Designing a minibinder against PTS sugar transporter subunit IIA

The target, bacterial PTS sugar transporter subunit IIA: MNQSELSRYFSEHLFIAQLKAKNKEQAISELLDLFVKEKYIRNREIVLEMLHQREKLGSTGIGKGVAIPHGRTTAASNVLIAFGKSEAGINFDAIDGKPVHLFFMVIAPPNDEGNTYLPILGALVTLLNEKNNRDKLAKVKSFAEFLPIITGE

The starting binder, 68 residues long: SKMKKLFKAVRKKLEKLPSGDPSLTILIDDIVFIPDEEEFEKAVREFLGQYLTDDELDELIDFVKKIR

Predicted starting complex, target first:
Amino acid sequence: MNQSELSRYFSEHLFIAQLKAKNKEQAISELLDLFVKEKYIRNREIVLEMLHQREKLGSTGIGKGVAIPHGRTTAASNVLIAFGKSEAGINFDAIDGKPVHLFFMVIAPPNDEGNTYLPILGALVTLLNEKNNRDKLAKVKSFAEFLPIITGE
Amino acid sequence: SKMKKLFKAVRKKLEKLPSGDPSLTILIDDIVFIPDEEEFEKAVREFLGQYLTDDELDELIDFVKKIR
Repeated sequence: MNQSELSRYFSEHLFIAQLKAKNKEQAISELLDLFVKEKYIRNREIVLEMLHQREKLGSTGIGKGVAIPHGRTTAASNVLIAFGKSEAGINFDAIDGKPVHLFFMVIAPPNDEGNTYLPILGALVTLLNEKNNRDKLAKVKSFAEFLPIITGE
Repeated sequence: SKMKKLFKAVRKKLEKLPSGDPSLTILIDDIVFIPDEEEFEKAVREFLGQYLTDDELDELIDFVKKIR
């Protein structure tokens, strides 16, 4: 999956320029509530539990200030990504021990007929391993500023 | 749990590979649970092949087959 195709999985309604969250649980909840508000998921508590159980297997804070909370659930019909930023940083138990500033929450159905879930996670990892991309994302104030970074424009 | 032990072991193995990167750990969620061995190997090479050498891919595949 190339970066231009990745943009299809974002929405201005799944975007938070500055998270209010002060801790890991609040960050997960605040991002998940975007999906609930937009009615992209049917059952908040089932999805919240799935995200918590995934985190218990090993933190999705992948280092360098980035976390990608993710999972599959019957409560979702499509693959979608929510973005959130914390300028202060949140202790997310990241694998490098550093605070997380950039959050990408990926929620997918259990069956992925397009086979898009793993390609999306791979594309996010590739994009976020580039320091230039992380630096640009740290400065975004709107979805209009955000989307060109995702597409590589 | 059995799943937590599997994830922890695979994460440690991945981090020890010379080309390994901690960010790759998010790709192992769905891959390690693919029950068909041919599909499992194909997925590892498809999604991790741009990050790991062929020898590292072989080593990771063999390791996961032993422990799951």

All structures, contacts and binding outcomes described here were computed predictions, not measurements.

The target offered a hydrophobic patch formed by I62, I68, L118, L121 and V125, bordered by R54, H70 and R72. The binder laid its second helix across this patch. Its first helix met target residues L57 to S59, and its third reached L118, P119 and T126. In what follows, K66 and residues numbered 51 or lower belong to the binder, and all others to the target.

Trial 1 made F7N and I31Y. Binder F7 had rested against target L57, while I31 grazed L118. The variant scored below the starting design and could not be placed reliably on the target. Polar asparagine may have been a poor partner for leucine, though the tyrosine could also have contributed.

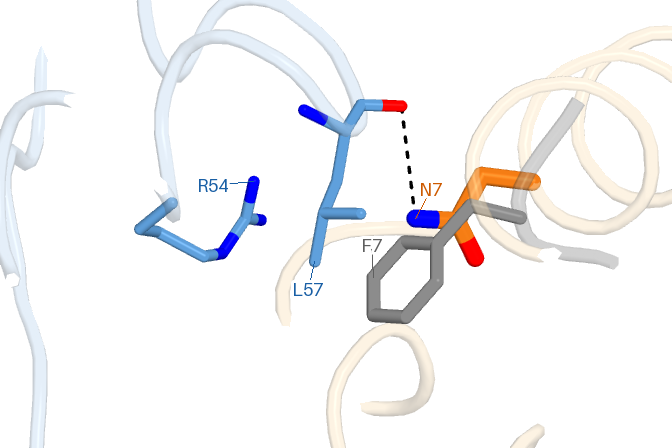
F7N near target R54 and L57, with the old side chain gray, the new one orange and target residues blue. The close-ups each come from a single predicted structure, whose polar contacts are dashed; the text follows the consensus of the predictions, so the two can differ.

Trial 2 combined S23I, I26V and D29E in the second helix. S23 had touched I62 and hydrogen-bonded to N129, I26 lay against I68, H70, L121 and V125, and D29 made a salt bridge to R54 and a hydrogen bond to H70. This scored above the start, and all three mutations were carried forward. I23 reached I62, V125, L128 and N129, V26 exchanged H70 for I62, and E29 kept the salt bridge. Binder D30 took over the H70 bond but lost its pairing with R72. Fuller coverage of the hydrophobic patch plausibly helped, although no mutation was isolated.

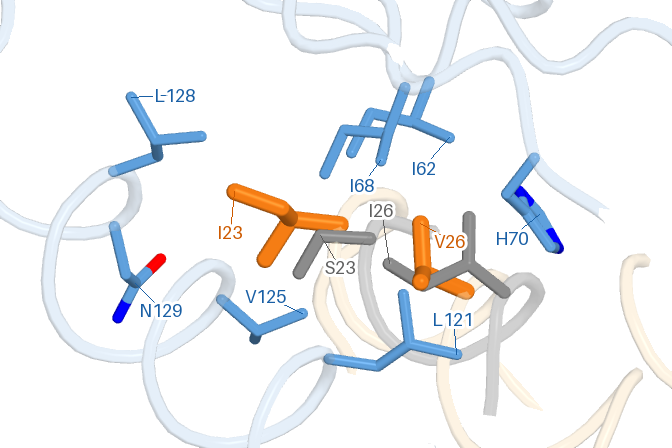
I26V and S23I among target I62, I68, H70, L121, V125, L128 and N129.

Trial 3 tested F7I, I23M and E29Q. F7 had contacted R54 and L57, I23 sat between I62 and V125, and E29 paired with R54. The result scored far below the best design so far. I7 kept only L57, M23 left V125 for target K64 and V66, and Q29 merely hydrogen-bonded and packed against R54. Binder V26 also lost L121 and V125, suggesting that looser central packing compounded the lost charge pair.

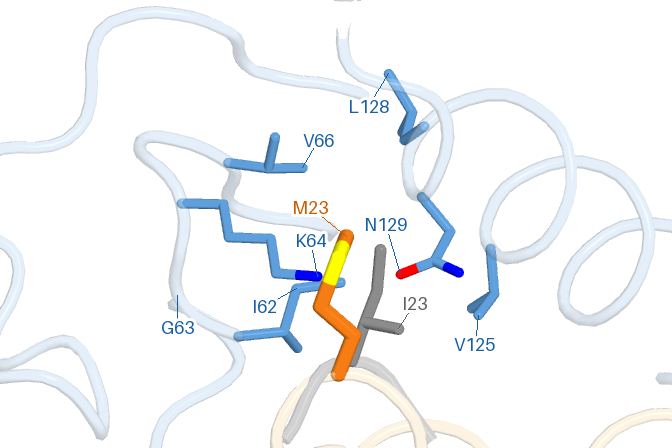
I23M with target I62, K64, V66, V125, L128 and N129.

Trial 4 made L27W, with Q50E and Y51F in the third helix. L27 had covered L121, G122 and V125, Q50 brushed T126, and Y51 touched V125 and hydrogen-bonded to T126. It scored far below the trial 2 design. W27 lost V125, and F51 lacked the bonding hydroxyl, although E50 bonded to T126. Tryptophan may have fitted poorly against the target helix.

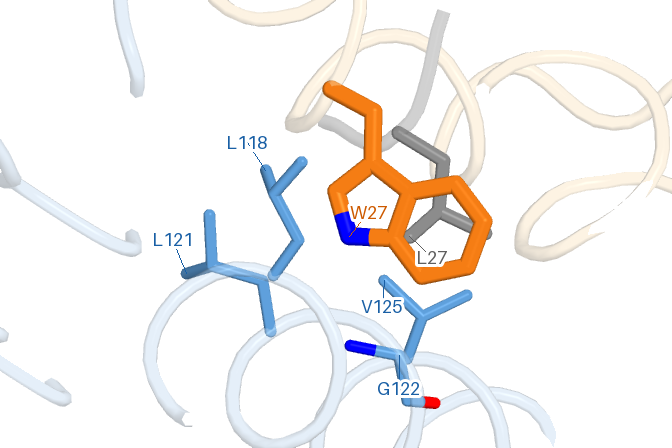
L27W beside target L118, L121, G122 and V125.

Trial 5 introduced R11M, P22L and Q50S. R11, in the first helix, had touched G58 and bonded to the S59 backbone, P22 met I95, and Q50 skimmed T126. Together they scored far below the best design so far. M11 only grazed L57, L22 retained I95, and S50 had no lasting contact. Losing the backbone hydrogen bond was a likely cost.

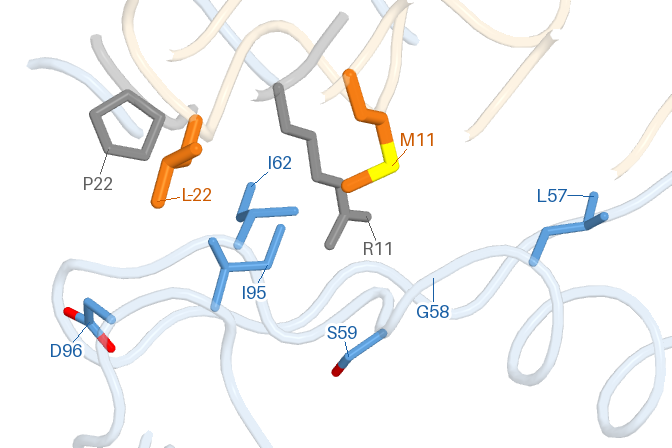
R11M and P22L near target L57, G58, S59 and I95.

Trial 6 paired F7I with K66E. F7 had leaned on R54 and L57, whereas binder K66, in the fourth helix, had no stable target partner. The pair scored below the trial 2 design. I7 kept L57 but not R54, and the new glutamate stayed off the target. Either reduced packing or the charge reversal could have been responsible.

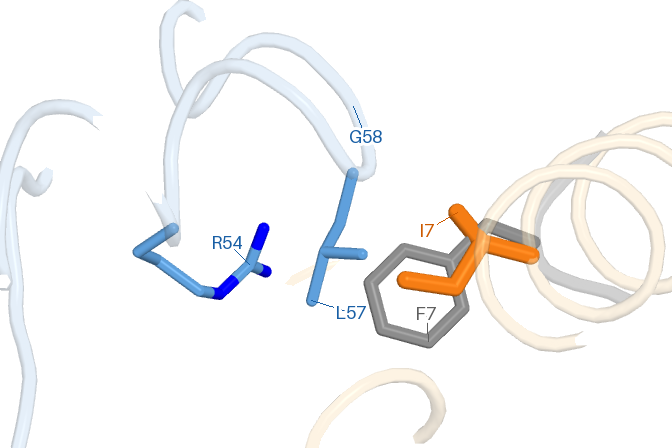
F7I beside target R54, L57 and G58.

Trial 7 made F7G and L27I, replacing the ring beside R54 and L57 and the leucine over L121, G122 and V125. This scored far below the best design so far. G7 scarcely reached L57, and both I27 and its neighbor V26 lost L121. Beyond removing packing, flexible glycine may have destabilized the first helix.

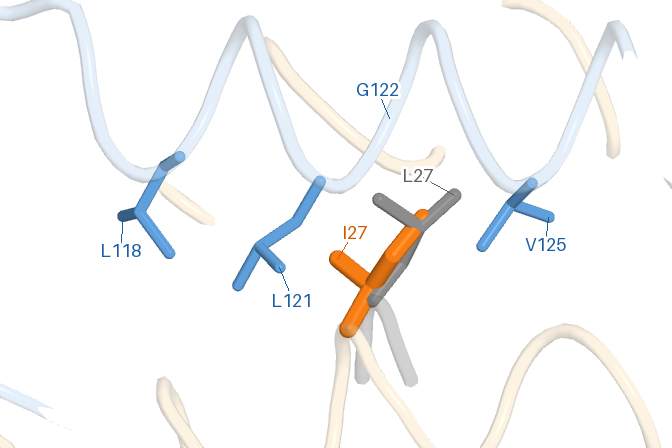
L27I with target L118, L121, G122 and V125.

Trial 8 combined I23L, T25Y and V26E. I23 and V26 had shared I62 and V125 in the hydrophobic patch, while T25 lightly touched I62 and I95. The variant scored far below the trial 2 design, and its position on the target was uncertain. Burying glutamate's charge among nonpolar side chains is costly, making V26E the main suspect.

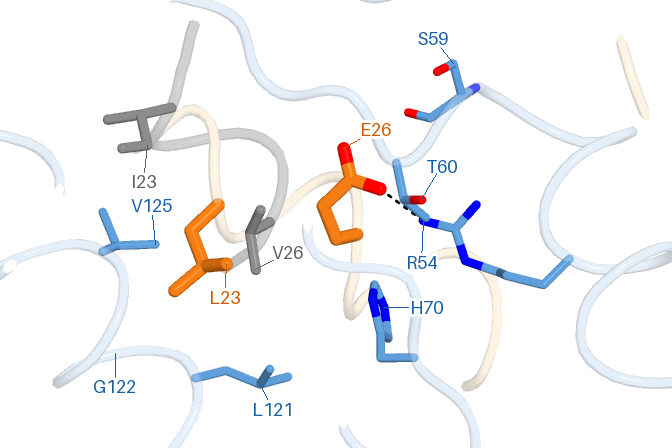
V26E and I23L with target R54, H70, L121 and V125.

Trial 9 tried P22N and L27F. P22 had rested on I95, and L27 on L121, G122 and V125. These mutations scored far below the best design so far. N22 still met I95, but F27 lost G122, and binder M3 and K4 left L57. Like tryptophan and isoleucine, phenylalanine reproduced only some of leucine's contacts, suggesting that shape mattered as well as hydrophobicity.

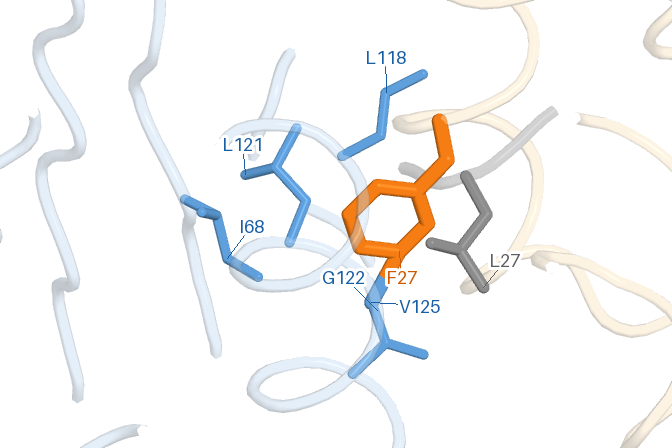
L27F near target I68, L118, L121, G122 and V125.

Trial 10 made R11V and V26F. R11 had bonded to the S59 backbone, and V26 nestled among I62, I68, L121 and V125. It scored far below the trial 2 design, with no dependable bound arrangement. Valine's side chain could not supply the hydrogen bond, and phenylalanine probably crowded the patch.

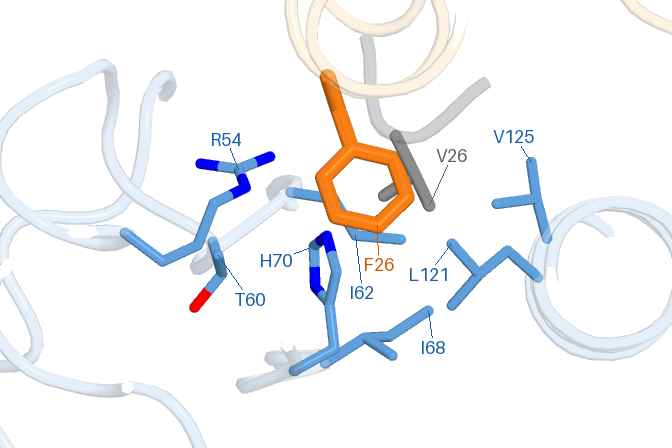
V26F among target I62, I68, H70, L121 and V125.

Trial 11 paired F7I with D30E. F7 had touched R54 and L57, while D30 bonded to H70 and contacted L121. The pair scored far above the trial 2 design and became the best design so far, with both mutations carried forward. I7 retained L57. E30 kept the H70 bond, packed against H70 and Y117, and formed a salt bridge with R54. Glutamate's extra reach was the likelier benefit, since F7I had previously appeared only in lower-scoring variants, but D30E was never tested alone.

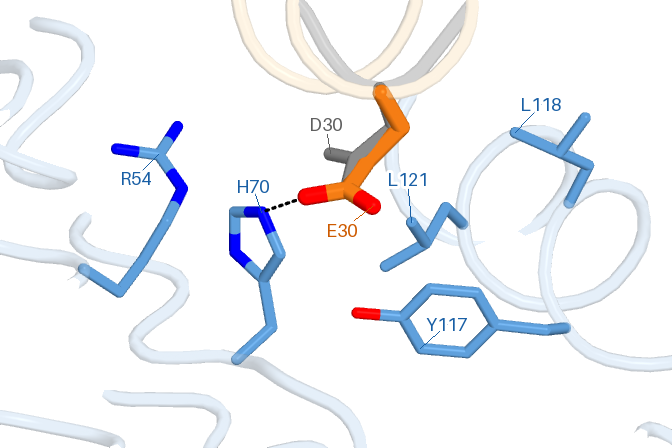
D30E with target R54, H70, Y117, L118 and L121.

Trial 12 tested R11M, V26I and F47V. R11 now bonded to the backbones of G58 and S59, V26 occupied the patch's center, and F47 covered L118 and P119. The result scored far below the best design so far. M11 lost those bonds, I26 traded I62 and V125 for H70, and V47 lost P119. Binder I23 also left L128 and N129, so several losses probably added up.

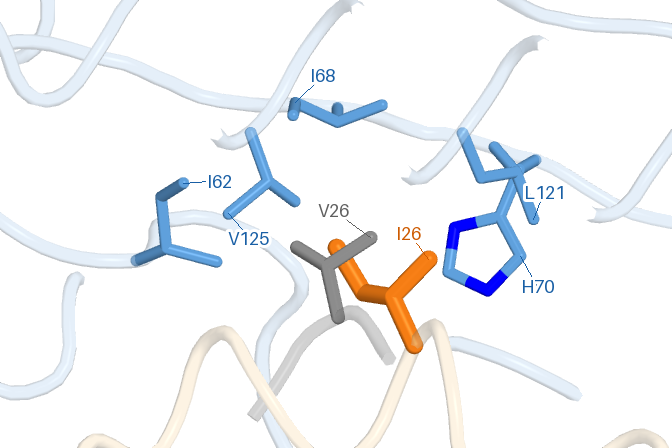
V26I among target I62, I68, H70, L121 and V125.

Trial 13 introduced I7W and Q50N, where I7 had met L57 and Q50 had brushed T126. It scored below the trial 11 design. W7 reached both R54 and L57, N50 made no persistent contact, and binder Y51 lost V125. The contacts did not clearly explain the decline.

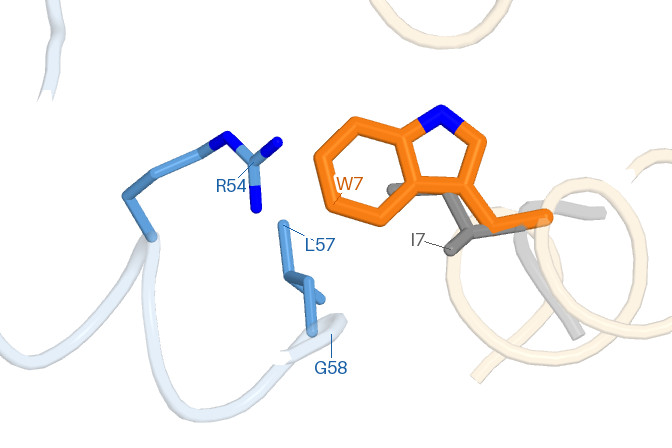
I7W beside target R54, L57 and G58.

Trial 14 combined I7V, L24V and F47I. I7 had lain against L57, L24 grazed V125, and F47 spanned L118 and P119. This variant scored far below the best design so far. V7 hardly reached L57, V24 had no regular contact, and I47 kept only L118. R11 also lost its S59 bond. The smaller side chains probably left the flanking helices underpacked.

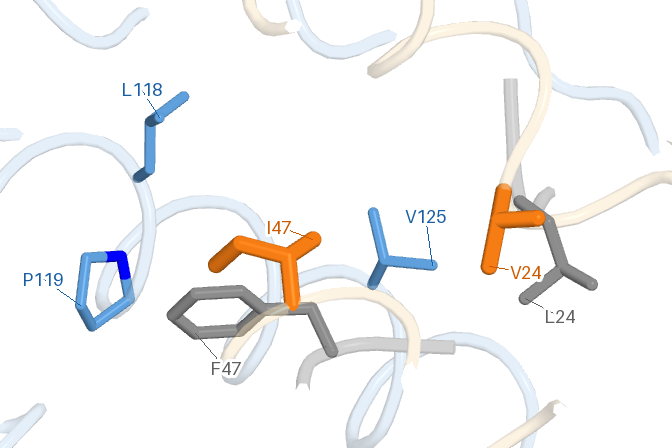
F47I and L24V near target L118, P119 and V125.

Trial 15 made R11Q and E29Q. R11 had bonded to the G58 and S59 backbones despite lying near positively charged R54, with which E29 paired. The neutral replacements scored below the trial 11 design. Q11 just brushed I95, and Q29 hydrogen-bonded to R54. Any relief of repulsion apparently failed to repay the lost backbone bonds and salt bridge.

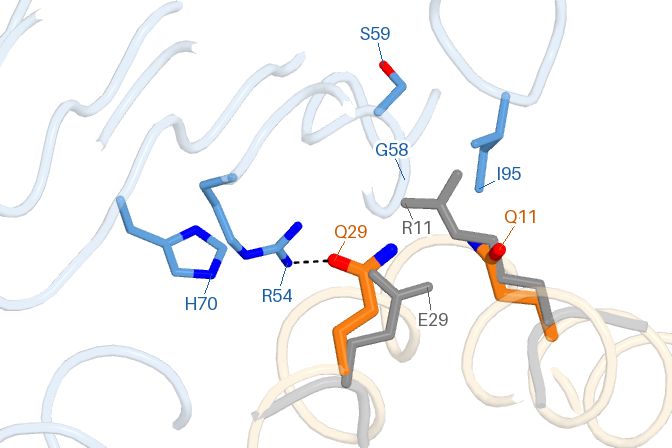
R11Q and E29Q with target R54, G58, S59, H70 and I95.

Trial 16 tried K4Y, P22M and E30T. K4 had touched L57, P22 met I95, and E30 engaged R54, H70 and Y117. Together they scored far below the best design so far. The binder shifted, and none of the new residues held a target contact. Short, neutral threonine may have removed an anchor, though any of these mutations could have caused the movement.

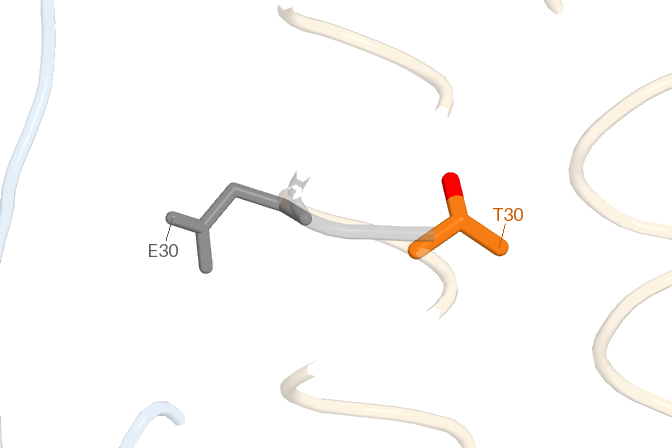
E30T, with the earlier binder overlaid on the new pose and no target residue near enough to draw.

Trial 17 paired V26Y with I34V. V26 had sat among I62, I68, L121 and V125, while loop residue I34 skimmed L118. The pair scored far below the trial 11 design, and no trustworthy placement emerged. As with phenylalanine, the likely problem was too little room for a ring at position 26.

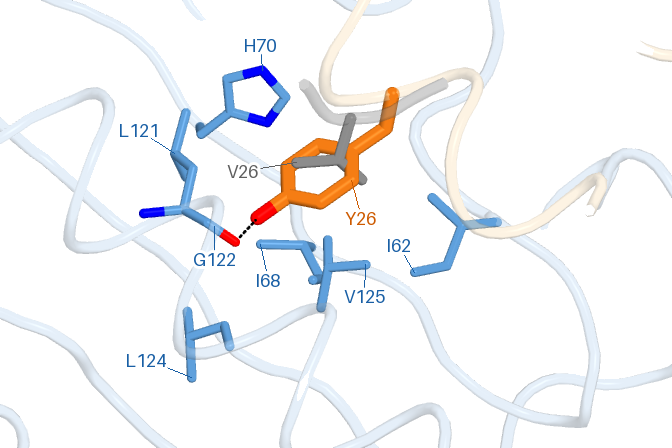
V26Y among target I62, I68, H70, L121 and V125.

Trial 18 made E29Y and Y51F. E29 had paired with R54, and Y51 touched V125 and bonded to T126. This scored below the best design so far. Y29 only grazed R54, and F51 kept V125 while binder Q50 took up a bond to T126. That replacement may have been too little to offset the lost polar interactions.

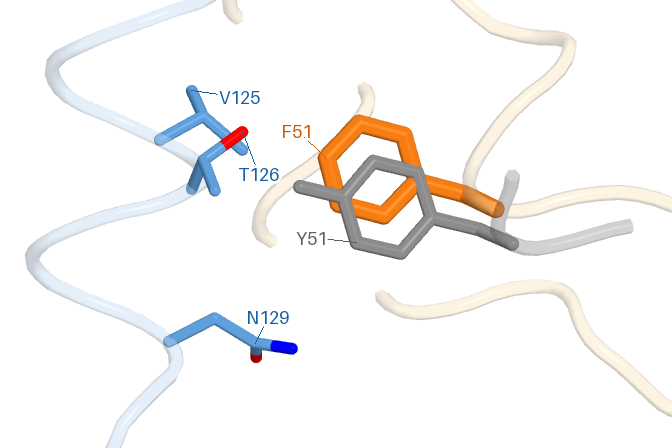
Y51F beside target V125, T126 and N129.

Trial 19 tested P22S and F47Y. P22 had contacted I95, and F47 had covered L118 and P119. The variant scored about level with the best design so far and was not carried forward. S22 kept I95 and bonded to the I62 backbone, while Y47 preserved the ring's contacts. Retained packing probably explained the tolerance.

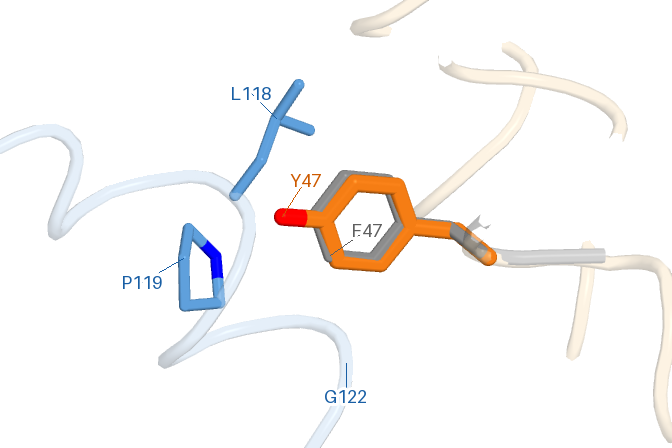
F47Y near target L118, P119 and G122.

The overall best was the trial 11 design, carrying F7I, S23I, I26V, D29E and D30E. It scored far above the start, with a confidently predicted interface.

Its sequence: SKMKKLIKAVRKKLEKLPSGDPILTVLIEEIVFIPDEEEFEKAVREFLGQYLTDDELDELIDFVKKIR

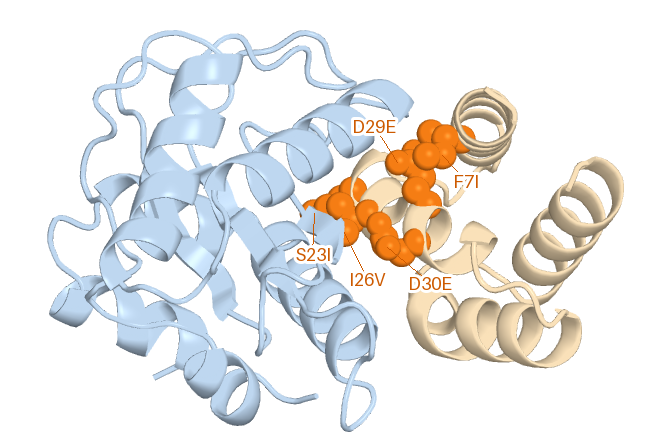
The final complex, with the target pale blue, the binder pale orange and side chains that differ from the start as orange spheres.

Against this target, the predictions favored a second helix with closely fitted aliphatic side chains: I23 toward target I62 and L128, compact V26 in the center, and L27 across L121, G122 and V125. Beside these, they favored glutamates at 29 and 30, both pairing with target R54, with E30 also reaching H70. On the flanks, they favored a hydrophobic residue at 7 against L57, arginine at 11 for the G58 and S59 backbones, an aromatic ring at 47 over L118 and P119, and tyrosine at 51 for T126.

Because mutations always came in groups, these preferences remain inferences. The predictions disfavored variants with a ring or charge at 26, a substitute for leucine at 27, smaller side chains at 47, or neutral replacements at 11, 29 and 30.